The binder covered a stretch of helix and loop on a Deinococcus transcriptional regulator with an XRE-family helix-turn-helix domain. This surface comprised an arginine-rich helix, the tryptophan-bearing loop after it, the next helix, and a helix end near the C-terminus. The binder was an antibody Fv, and residues are numbered sequentially along each chain.

Target sequence: MASDPAQARLEEIGRRVREARIRRGWNQDTFAHNAGIHRAYIGMIENGKKDLRISTVYRLAEALGVPVTALLP

Starting design: VH: QVQLVQSGAEVKKPGASVKVSCKGSGYTSTNSYNHWVRQAPGQRLEWIGEIYTKNLNIKYNQKFKGRVTLTVDISASTAYMELSSLRSEDTAVYYCARSAVGGINGSPIWGQGTLVTVSS VL: DVVMTQSPLSLPVTPGEPASISCRSSQSLLEGGDDNMLNWYLQKPGQSPQLLIYGASYRASGVPDRFSGSGSGTDFTLKISRVEAEDVGVYYCMQYLQDPKTFGQGTKVEIK

In silico complex, binder last:
């Protein structure tokens, strides 16, 4: 359960990234490769375990074919 | 409205090659995810491969090792699948599918299919 | 390769009644313990395949809510709560956890 607003936002970003990835038909290995991001980092992002640079959010959105605003709560 | 139009049916002899085109209309393909599937008569669907246009990352089903080439022409919004050294068992309907860019994130769009007949 | 096995292979139905299609994989499709890398497609007669369900349980855009997917790991089910005449065709499950992506044999749904 989210007790910290910042952590809750990271978790929601992670859920949106994961759903967009699954909708695109990608497993995590394919997503990591296509986004140019390490596989382990993808798992951490999707689980809300990493604070993201804005440049990373843009890279994720581009790989997923969604606007950045679709990923941000 | 967004559509994918594939090239027409082909009849080929064994040993020849075929190149199937898949042209999109109504959107750009600069960051599209294109995949190819075939279906031989009475058989299940079979994945051939896929190409991500942003970085030209390509994956092939190893079953087609060395015989399939996937390419894209981004300015023409067209994807291509070329299959060489054709055999009679390559007779199938070949489908392309493409995920749209720019927030159309959901059901991929499918082409109408291209029948390739390989007969001796 | 991951083998996908569907049952039944033929499913005659009466319009208005429910239908259920099973799909079993030769190995777990769970990624990271949470998400199942499984899609369902419908190929209507004379048409291209269309995506119905992605990630085992999410309906694709524009798919009526009478379609639902469930299951996890190796056992998956597609349900149609009330079959309509337009639902006839061949239903395929597909796994995308490992390359090559592989499809089930198909389940032909037809009106009796």
């Amino acid at each position: 359960m989210a007790s910290d607003p910042a952590q809750a936002r990271l978790e929601e970003i992670g859920r949106r990234v994961r759903e967009a990835r699954i909708r695109r038909g990608w497993n995590q290995d394919t997503f990591a490769h296509n986004a140019g991001i390490h596989r382990a980092y993808i798992g951490m992002i999707e689980n809300g375990k990493k604070d993201l640079r804005i440049s990373t959010v843009y890279r994720l959105a581009e790989a997923l074919g969604v606007p950045v605003t679709a990923l941000l709560p | 409205q967004v559509q994918l139009v594939q090239s027409g049916a082909e009849v080929k002899k064994p040993g020849a090659s075929v190149k199937v085109s898949c042209k999109g209309s109504g959107y750009t393909s600069t960051n599209s995810y294109n995949h190819w599937v075939r279906q031989a008569p009475g058989q299940r669907l079979e994945w051939i491969g896929e190409i991500y246009t942003k970085n030209l990352n390509i994956k092939y089903n190893q079953k087609f090792k060395g015989r399939v080439t996937l390419t894209v022409d981004i300015s023409a919004s067209t994807a291509y699948m070329e299959l060489s050294s054709l055999r009679s068992e390559d007779t199938a309907v070949y489908y392309c599918a493409r995920s749209a860019v720019g927030g159309i994130n959901g059901s991929p769009i499918w082409g109408q299919g291209t029948l390739v007949t390989v007969s001796s | 390769d991951v083998v996908m096995t569907q049952s039944p292979l033929s499913l005659p139905v009466t319009p208005g009644e429910p239908a259920s299609i099973s799909c079993r994989s030769s190995q777990s499709l769970l990624e990271g313990g949470d998400d199942n890398m499984l899609n369902w497609y419908l190929q209507k007669p004379g048409q291209s395949p269309q995506l119905l369900i992605y990630g085992a349980s999410y309906r694709a855009s524009g798919v009526p809510d009478r379609f639902s997917g469930s299951g996890s790991g190796t056992d998956f089910t597609l349900k149609i709560s009330r079959v309509e005449a337009e639902d006839v065709g061949v239903y395929y499950c597909m796994q995308y956890l490992q390359d090559p992506k592989t499809f089930g044999q198909g389940t032909k749904v037809e009106i009796k």

All structures and changes in binding were predicted by computation, and none was confirmed by measurement. Each round compared a variant with the baseline, the best design up to that point.

## Round 1

Our calculations indicated that heavy-chain V101F and N105Q together disfavored complex formation, and neither was kept. In CDR-H3, Val101 had grazed target Gly65, while Asn105 had rested against target Arg23. The variant could not be placed reliably on the target, so the cause remained unclear.

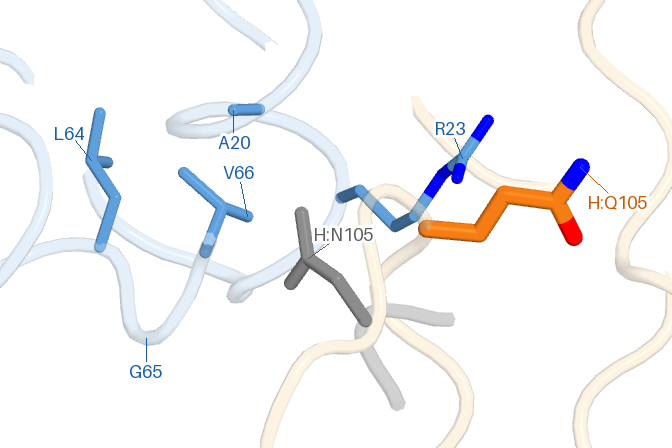
Heavy-chain N105Q is laid onto the earlier pose, with the old side chain gray, the new one orange, and target residues including Arg23 and Gly65 blue. Dashes in these pictures mark polar contacts in a single prediction; the text follows the consensus of the predictions, so the two can differ.

## Round 2

Heavy-chain Y52V with light-chain E31T and Y54R was predicted to leave the antibody binding far less tightly, and the baseline stood. Heavy-chain Tyr52 had lain against target Trp26 and Asn34, light-chain Glu31 had formed a salt bridge with target Arg21, and light-chain Tyr54 had covered target Ile22 and Arg23. No dependable pose emerged, but losing both rings while making the binder more positive plausibly suited this basic surface poorly.

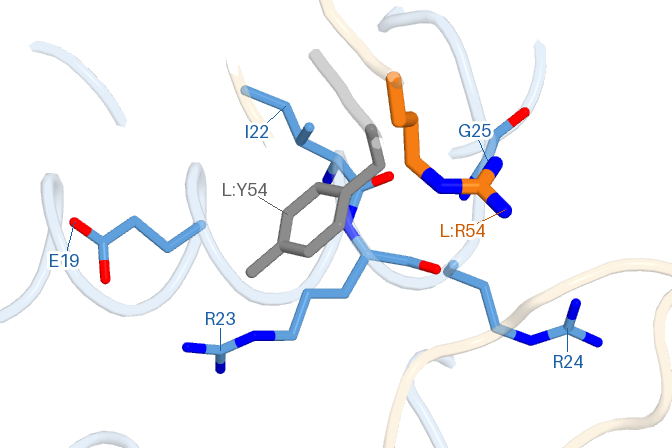
Light-chain Y54R is shown with target Glu19, Ile22 and Arg23.

## Round 3

With heavy-chain V101Q, the complex was expected to be about as stable as before, and valine was retained. Like valine, glutamine only brushed target Gly65. Heavy-chain Gly102 gained a backbone hydrogen bond to that residue, while heavy-chain Asn55 lost its bond to the backbone of target Asn34, perhaps an even exchange.

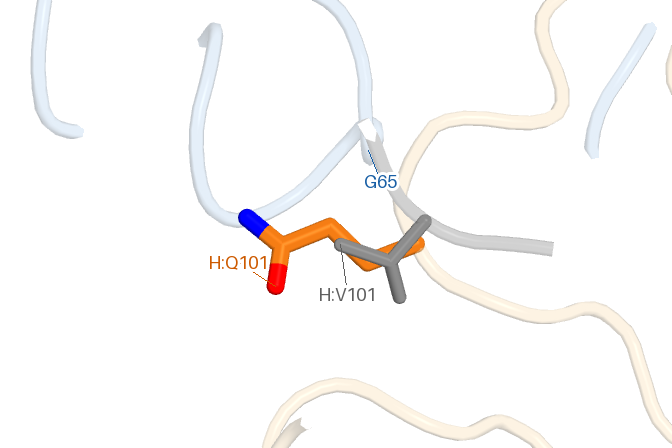
Heavy-chain V101Q is shown beside target Gly65.

## Round 4

The heavy-chain S107E variant behaved in the model as an improved binder and became the baseline. Serine had made no lasting contact, whereas glutamate settled against target Arg23, and heavy-chain Ser99 gained a hydrogen bond to target Arg24. A longer, negatively charged side chain probably complemented these adjacent arginines.

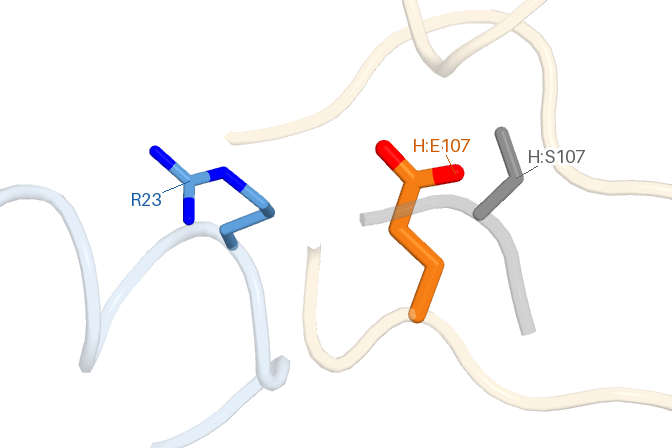
Heavy-chain S107E is shown beside target Arg23.

## Round 5

The variant carrying heavy-chain V101P and light-chain E31D was predicted to perform on par with the baseline and was not adopted. The shorter aspartate kept the salt bridge to target Arg21 and the hydrogen bond to the Gln28 backbone, but gave up packing against target Asn27 and Gln28. Proline only skimmed target Gly65. Preserving the charge may have mattered more than preserving its reach.

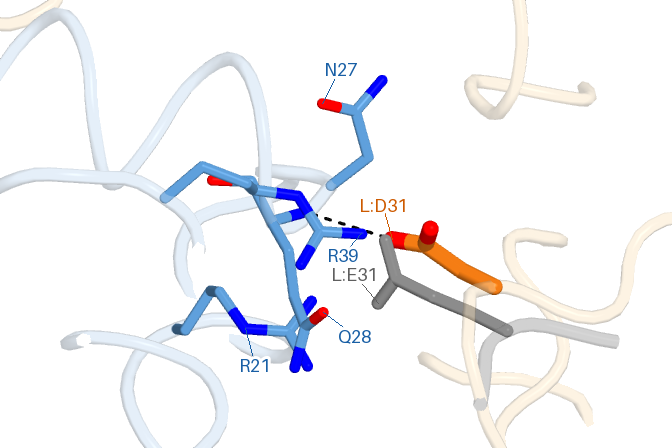
Light-chain E31D is shown with target Arg21, Asn27 and Gln28.

## Round 6

The computed consequence of heavy-chain Y52D, G102Y and E107L was greatly weakened binding, and the set was discarded. The mutations removed the ring lying against target Trp26 and Asn34 and the acid beside target Arg23, and enlarged a glycine that had no stable contact. Without a credible pose, their effects could not be separated.

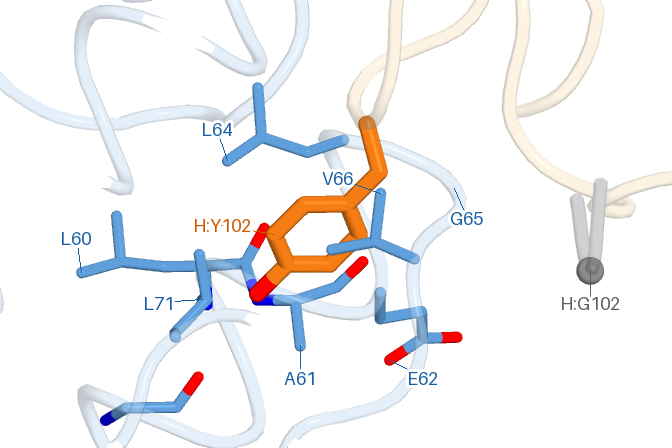
Heavy-chain G102Y is laid onto the earlier pose near target Glu62, Gly65 and Val66.

## Round 7

Our calculations indicated that heavy-chain G102Y with light-chain K101R favored complex formation, and both were carried forward. Neither original residue had engaged the target steadily. The tyrosine now lay across target Gly65, Val66 and Pro67, and the arginine donated a hydrogen bond to the backbone of target Gly25. Either could have supplied the gain. The tolerance of G102Y here suggested that the other mutations had driven the loss in round 6.

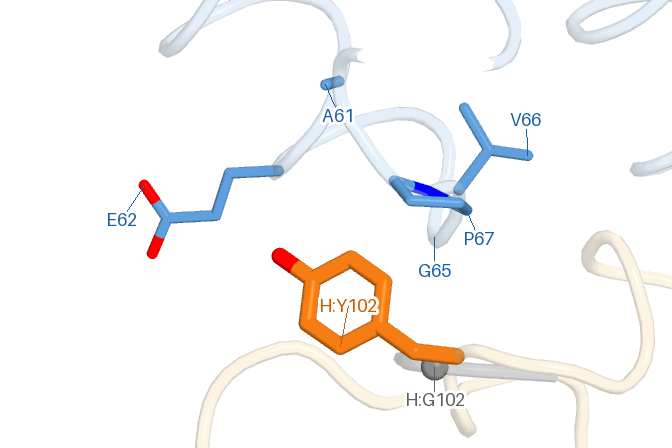
Heavy-chain G102Y is shown with target Gly65, Val66 and Pro67.

## Round 8

Light-chain M37S and Y96F were predicted to leave the antibody binding less tightly and were dropped. Serine lost methionine's contacts with target Ile22 and Asn27. Phenylalanine still covered target Gly25 and Trp26 but, lacking a hydroxyl, made no hydrogen bond to the Ile22 backbone. Light-chain Asp35 also lost its salt bridge to target Arg18, suggesting a generally looser light-chain fit.

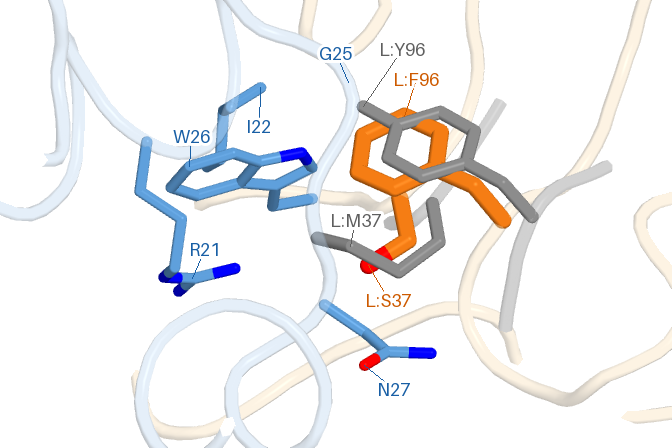
Light-chain Y96F and M37S are shown with target Ile22, Gly25, Trp26 and Asn27.

## Round 9

With heavy-chain G106S and light-chain Y54S, the modelled complex was about as stable as before, so the baseline was unchanged. Light-chain Ser54 still touched target Ile22 but lacked tyrosine's hydrogen bonds to target Glu19 and Arg23. Heavy-chain Ser106 bonded to the backbone of target Leu64 and met Gly65, which may have compensated.

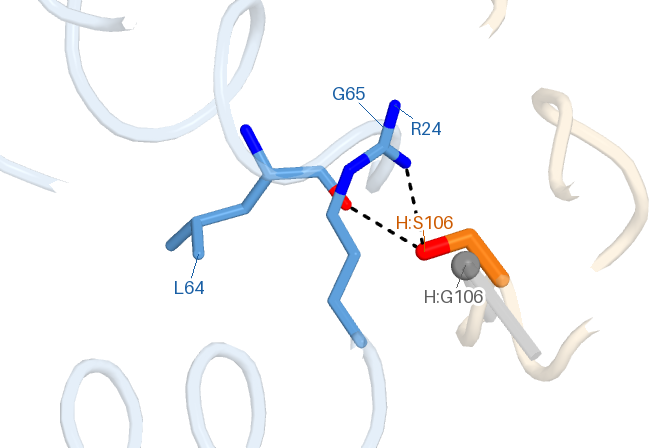
Heavy-chain G106S is shown with target Arg24, Leu64 and Gly65.

## Round 10

The variant with heavy-chain S32E and light-chain Y54Q behaved in the calculations as a compromised binder and was set aside. The new glutamate found no steady partner. Glutamine bonded to the backbone of target Ile22 and Arg23 but no longer to Glu19. Packing was also lost between heavy-chain Glu107 and target Arg23, and between light-chain Met37 and target Ile22, possibly outweighing the new bonds.

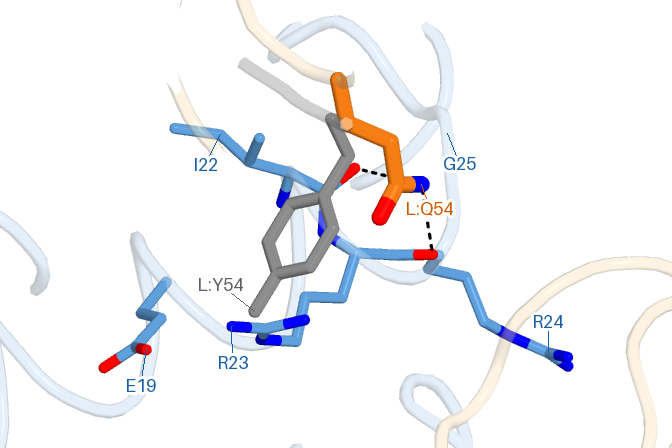
Light-chain Y54Q is shown with target Glu19, Ile22 and Arg23.

## Round 11

The combination of heavy-chain N57V with light-chain Y54F and Y96T was predicted to perform worse than the baseline and was not kept. Each mutation removed hydrogen bonds: valine to target His33 and Asn34, phenylalanine to target Glu19 and Arg23, and threonine to target Ile22 and Asn27. Threonine also lost contact with target Trp26. The remaining packing apparently could not replace these interactions.

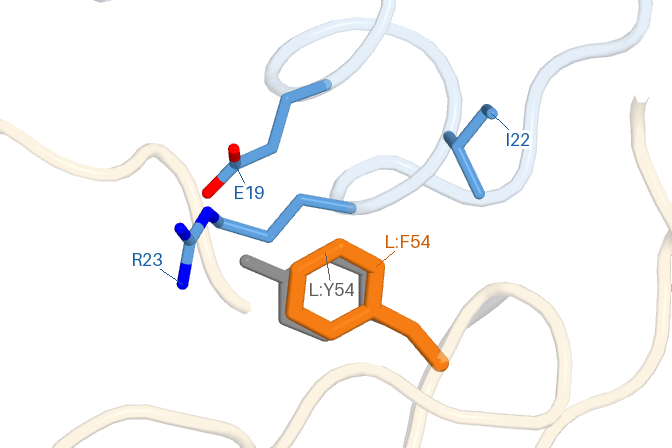
Light-chain Y54F is shown with target Glu19, Ile22 and Arg23.

## Round 12

The predicted consequence of heavy-chain S99N with light-chain G55L was much weaker binding, and the baseline held. Asparagine traded serine's hydrogen bonds to target Arg24 for one to the Arg23 backbone, while leucine pressed against target Ile22. Heavy-chain Glu107 lost its salt bridge to target Arg23, and light-chain Asp35 its contact with target Ile22. The added bulk may have displaced useful neighbors.

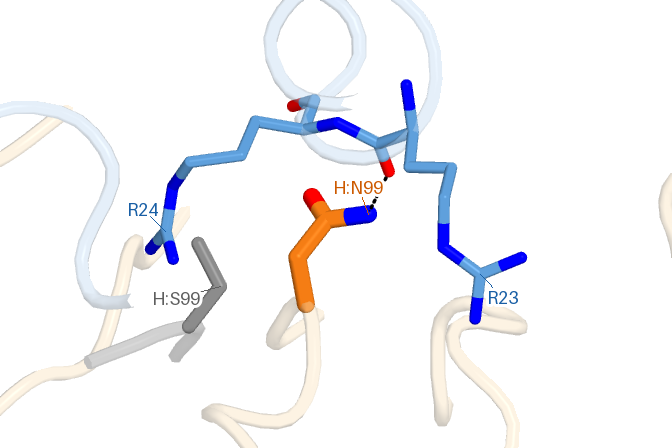
Heavy-chain S99N is shown with target Arg23 and Arg24.

## Round 13

Our calculations indicated that heavy-chain Y52D and A100P with light-chain E31D disfavored complex formation, and none was retained. Heavy-chain Asp52 no longer reached target Trp26, and nearby Asn57 lost its hydrogen bonds to target His33 and Asn34. Proline made only a glancing contact, while light-chain Asp31 paired with target Arg21 and Arg39. Since E31D had been tolerated in round 5, the heavy-chain mutations were the likelier cause.

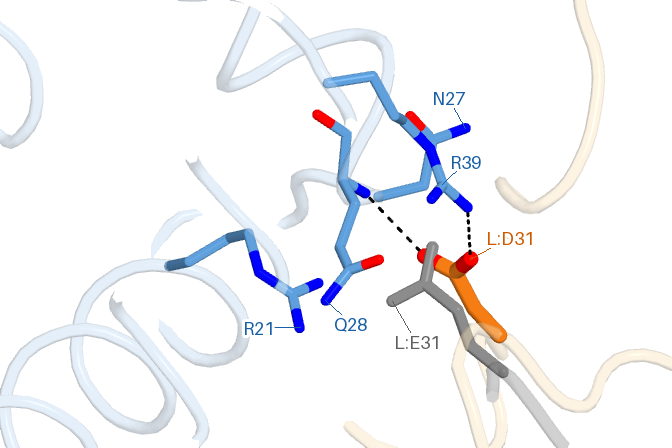
Light-chain E31D is shown with target Arg21, Gln28 and Arg39.

## Round 14

Heavy-chain K54P and S99Y were predicted to leave the antibody binding more tightly, and both entered the baseline. Tyrosine lay along target Arg24 and hydrogen-bonded to its backbone, and heavy-chain Tyr33 closed onto the same arginine. Proline gave up lysine's salt bridge to target Glu62. Aromatic rings pack well against arginine and may have outweighed that loss, although neither mutation was tested alone.

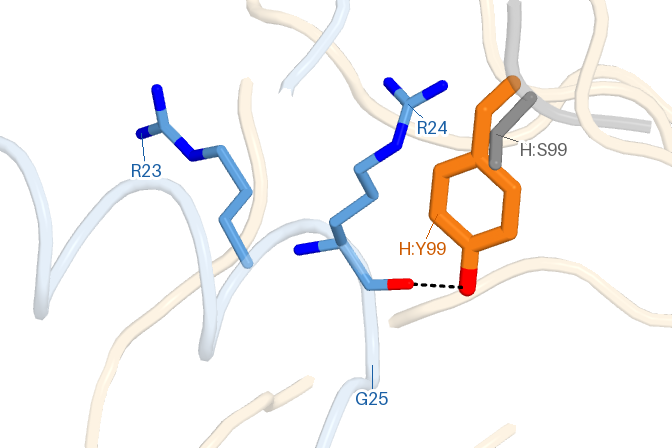
Heavy-chain S99Y is shown with target Arg23, Arg24 and Gly25.

## Round 15

With heavy-chain N31I and G103Y and light-chain M37L, the complex was expected to be more stable, and all three were carried forward. Isoleucine lost asparagine's hydrogen bond to the backbone of target Glu62, tyrosine made no persistent contact, and leucine touched target Asn27 but no longer Ile22. At target Arg18, light-chain Asp35 gained packing while its neighbor Asp34 lost a salt bridge. These contacts did not explain the improvement.

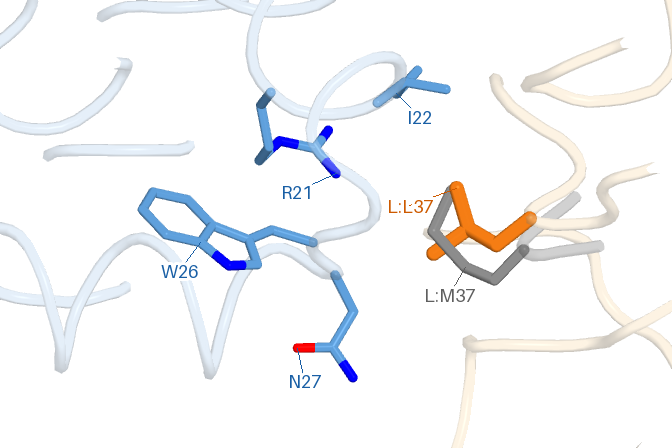
Light-chain M37L is shown with target Ile22 and Asn27.

## Round 16

The heavy-chain Y99S, G106L and E107F variant behaved in the model as a severely compromised binder and was rejected. Serine scarcely reached target Arg24, leucine only grazed target Arg23, and phenylalanine lost both the packing and the salt bridge that glutamate had made there. Releasing both arginines at once probably accounted for the large decline.

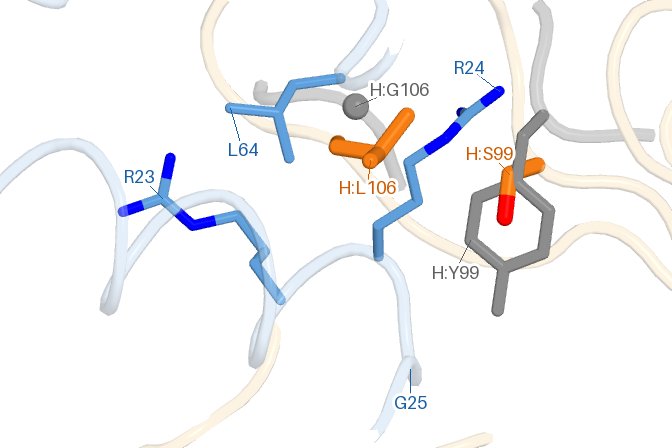
Heavy-chain Y99S and G106L are shown with target Arg23 and Arg24.

## Round 17

The light-chain D35E and L37R variant was predicted to perform far worse than the baseline, which remained in place. Light-chain Asp35 had paired with target Arg18 and touched Ile22, and light-chain Leu37 had met target Asn27. No reliable pose was obtained, so repulsion between the new arginine and the target's basic helix was only a conjecture.

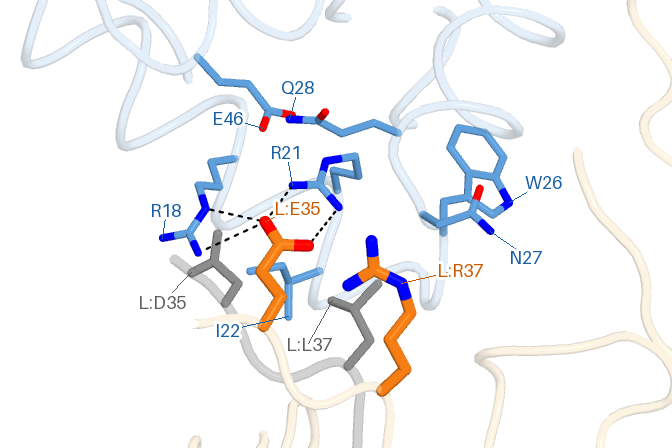
Light-chain D35E and L37R are shown with target Arg18, Arg21, Ile22 and Asn27.

## The preferred interface

The best design was that of round 15, which ranked far above the start in predicted binding and had an interface modelled with moderate confidence. It carried heavy-chain N31I, K54P, S99Y, G102Y, G103Y and S107E, and light-chain M37L and K101R.

Final design: VH: QVQLVQSGAEVKKPGASVKVSCKGSGYTSTISYNHWVRQAPGQRLEWIGEIYTPNLNIKYNQKFKGRVTLTVDISASTAYMELSSLRSEDTAVYYCARYAVYYINGEPIWGQGTLVTVSS VL: DVVMTQSPLSLPVTPGEPASISCRSSQSLLEGGDDNLLNWYLQKPGQSPQLLIYGASYRASGVPDRFSGSGSGTDFTLKISRVEAEDVGVYYCMQYLQDPRTFGQGTKVEIK

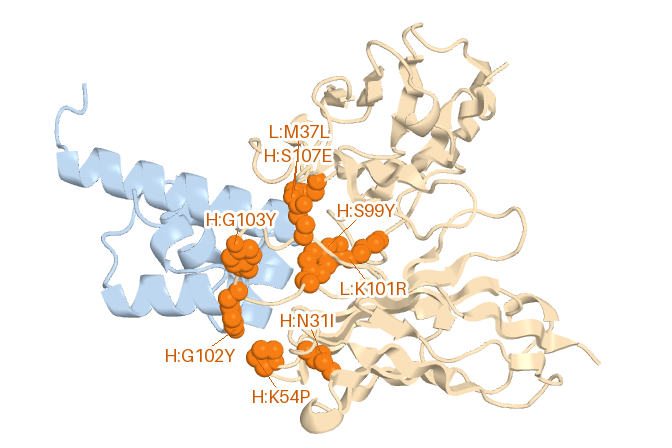
The final complex is shown with the target pale blue, the binder pale orange, and side chains that differ from the start as orange spheres.

The predictions favored acidic side chains facing the target's arginines: light-chain Asp35 at Arg18, light-chain Glu31 (or aspartate) at Arg21, and heavy-chain Glu107 at Arg23, the only gain traced to a single mutation. They also favored tyrosines at heavy-chain 33, 52 and 99 around target Arg24 and Trp26, and at light-chain 96 along target Ile22 to Asn27. Heavy-chain Asn57 supplied hydrogen bonds to target His33 and Asn34, and light-chain 37 appeared to prefer a hydrophobic methionine or leucine. Heavy-chain Tyr102 and light-chain Arg101 were favored as a pair, although only the arginine remained among the final contacts.

The predictions argued against replacing heavy-chain Tyr52 with a smaller residue, making heavy-chain 107 hydrophobic, removing the hydroxyl or ring of light-chain Tyr96, or placing serine or arginine at light-chain 37, though each warning rested on combined mutations. Tyrosine was the safest choice at light-chain 54, even if serine was tolerated alongside heavy-chain G106S. Overall, the favored binder met the target's arginines with carboxylates and aromatic rings, and its exposed loop backbone with hydrogen bonds.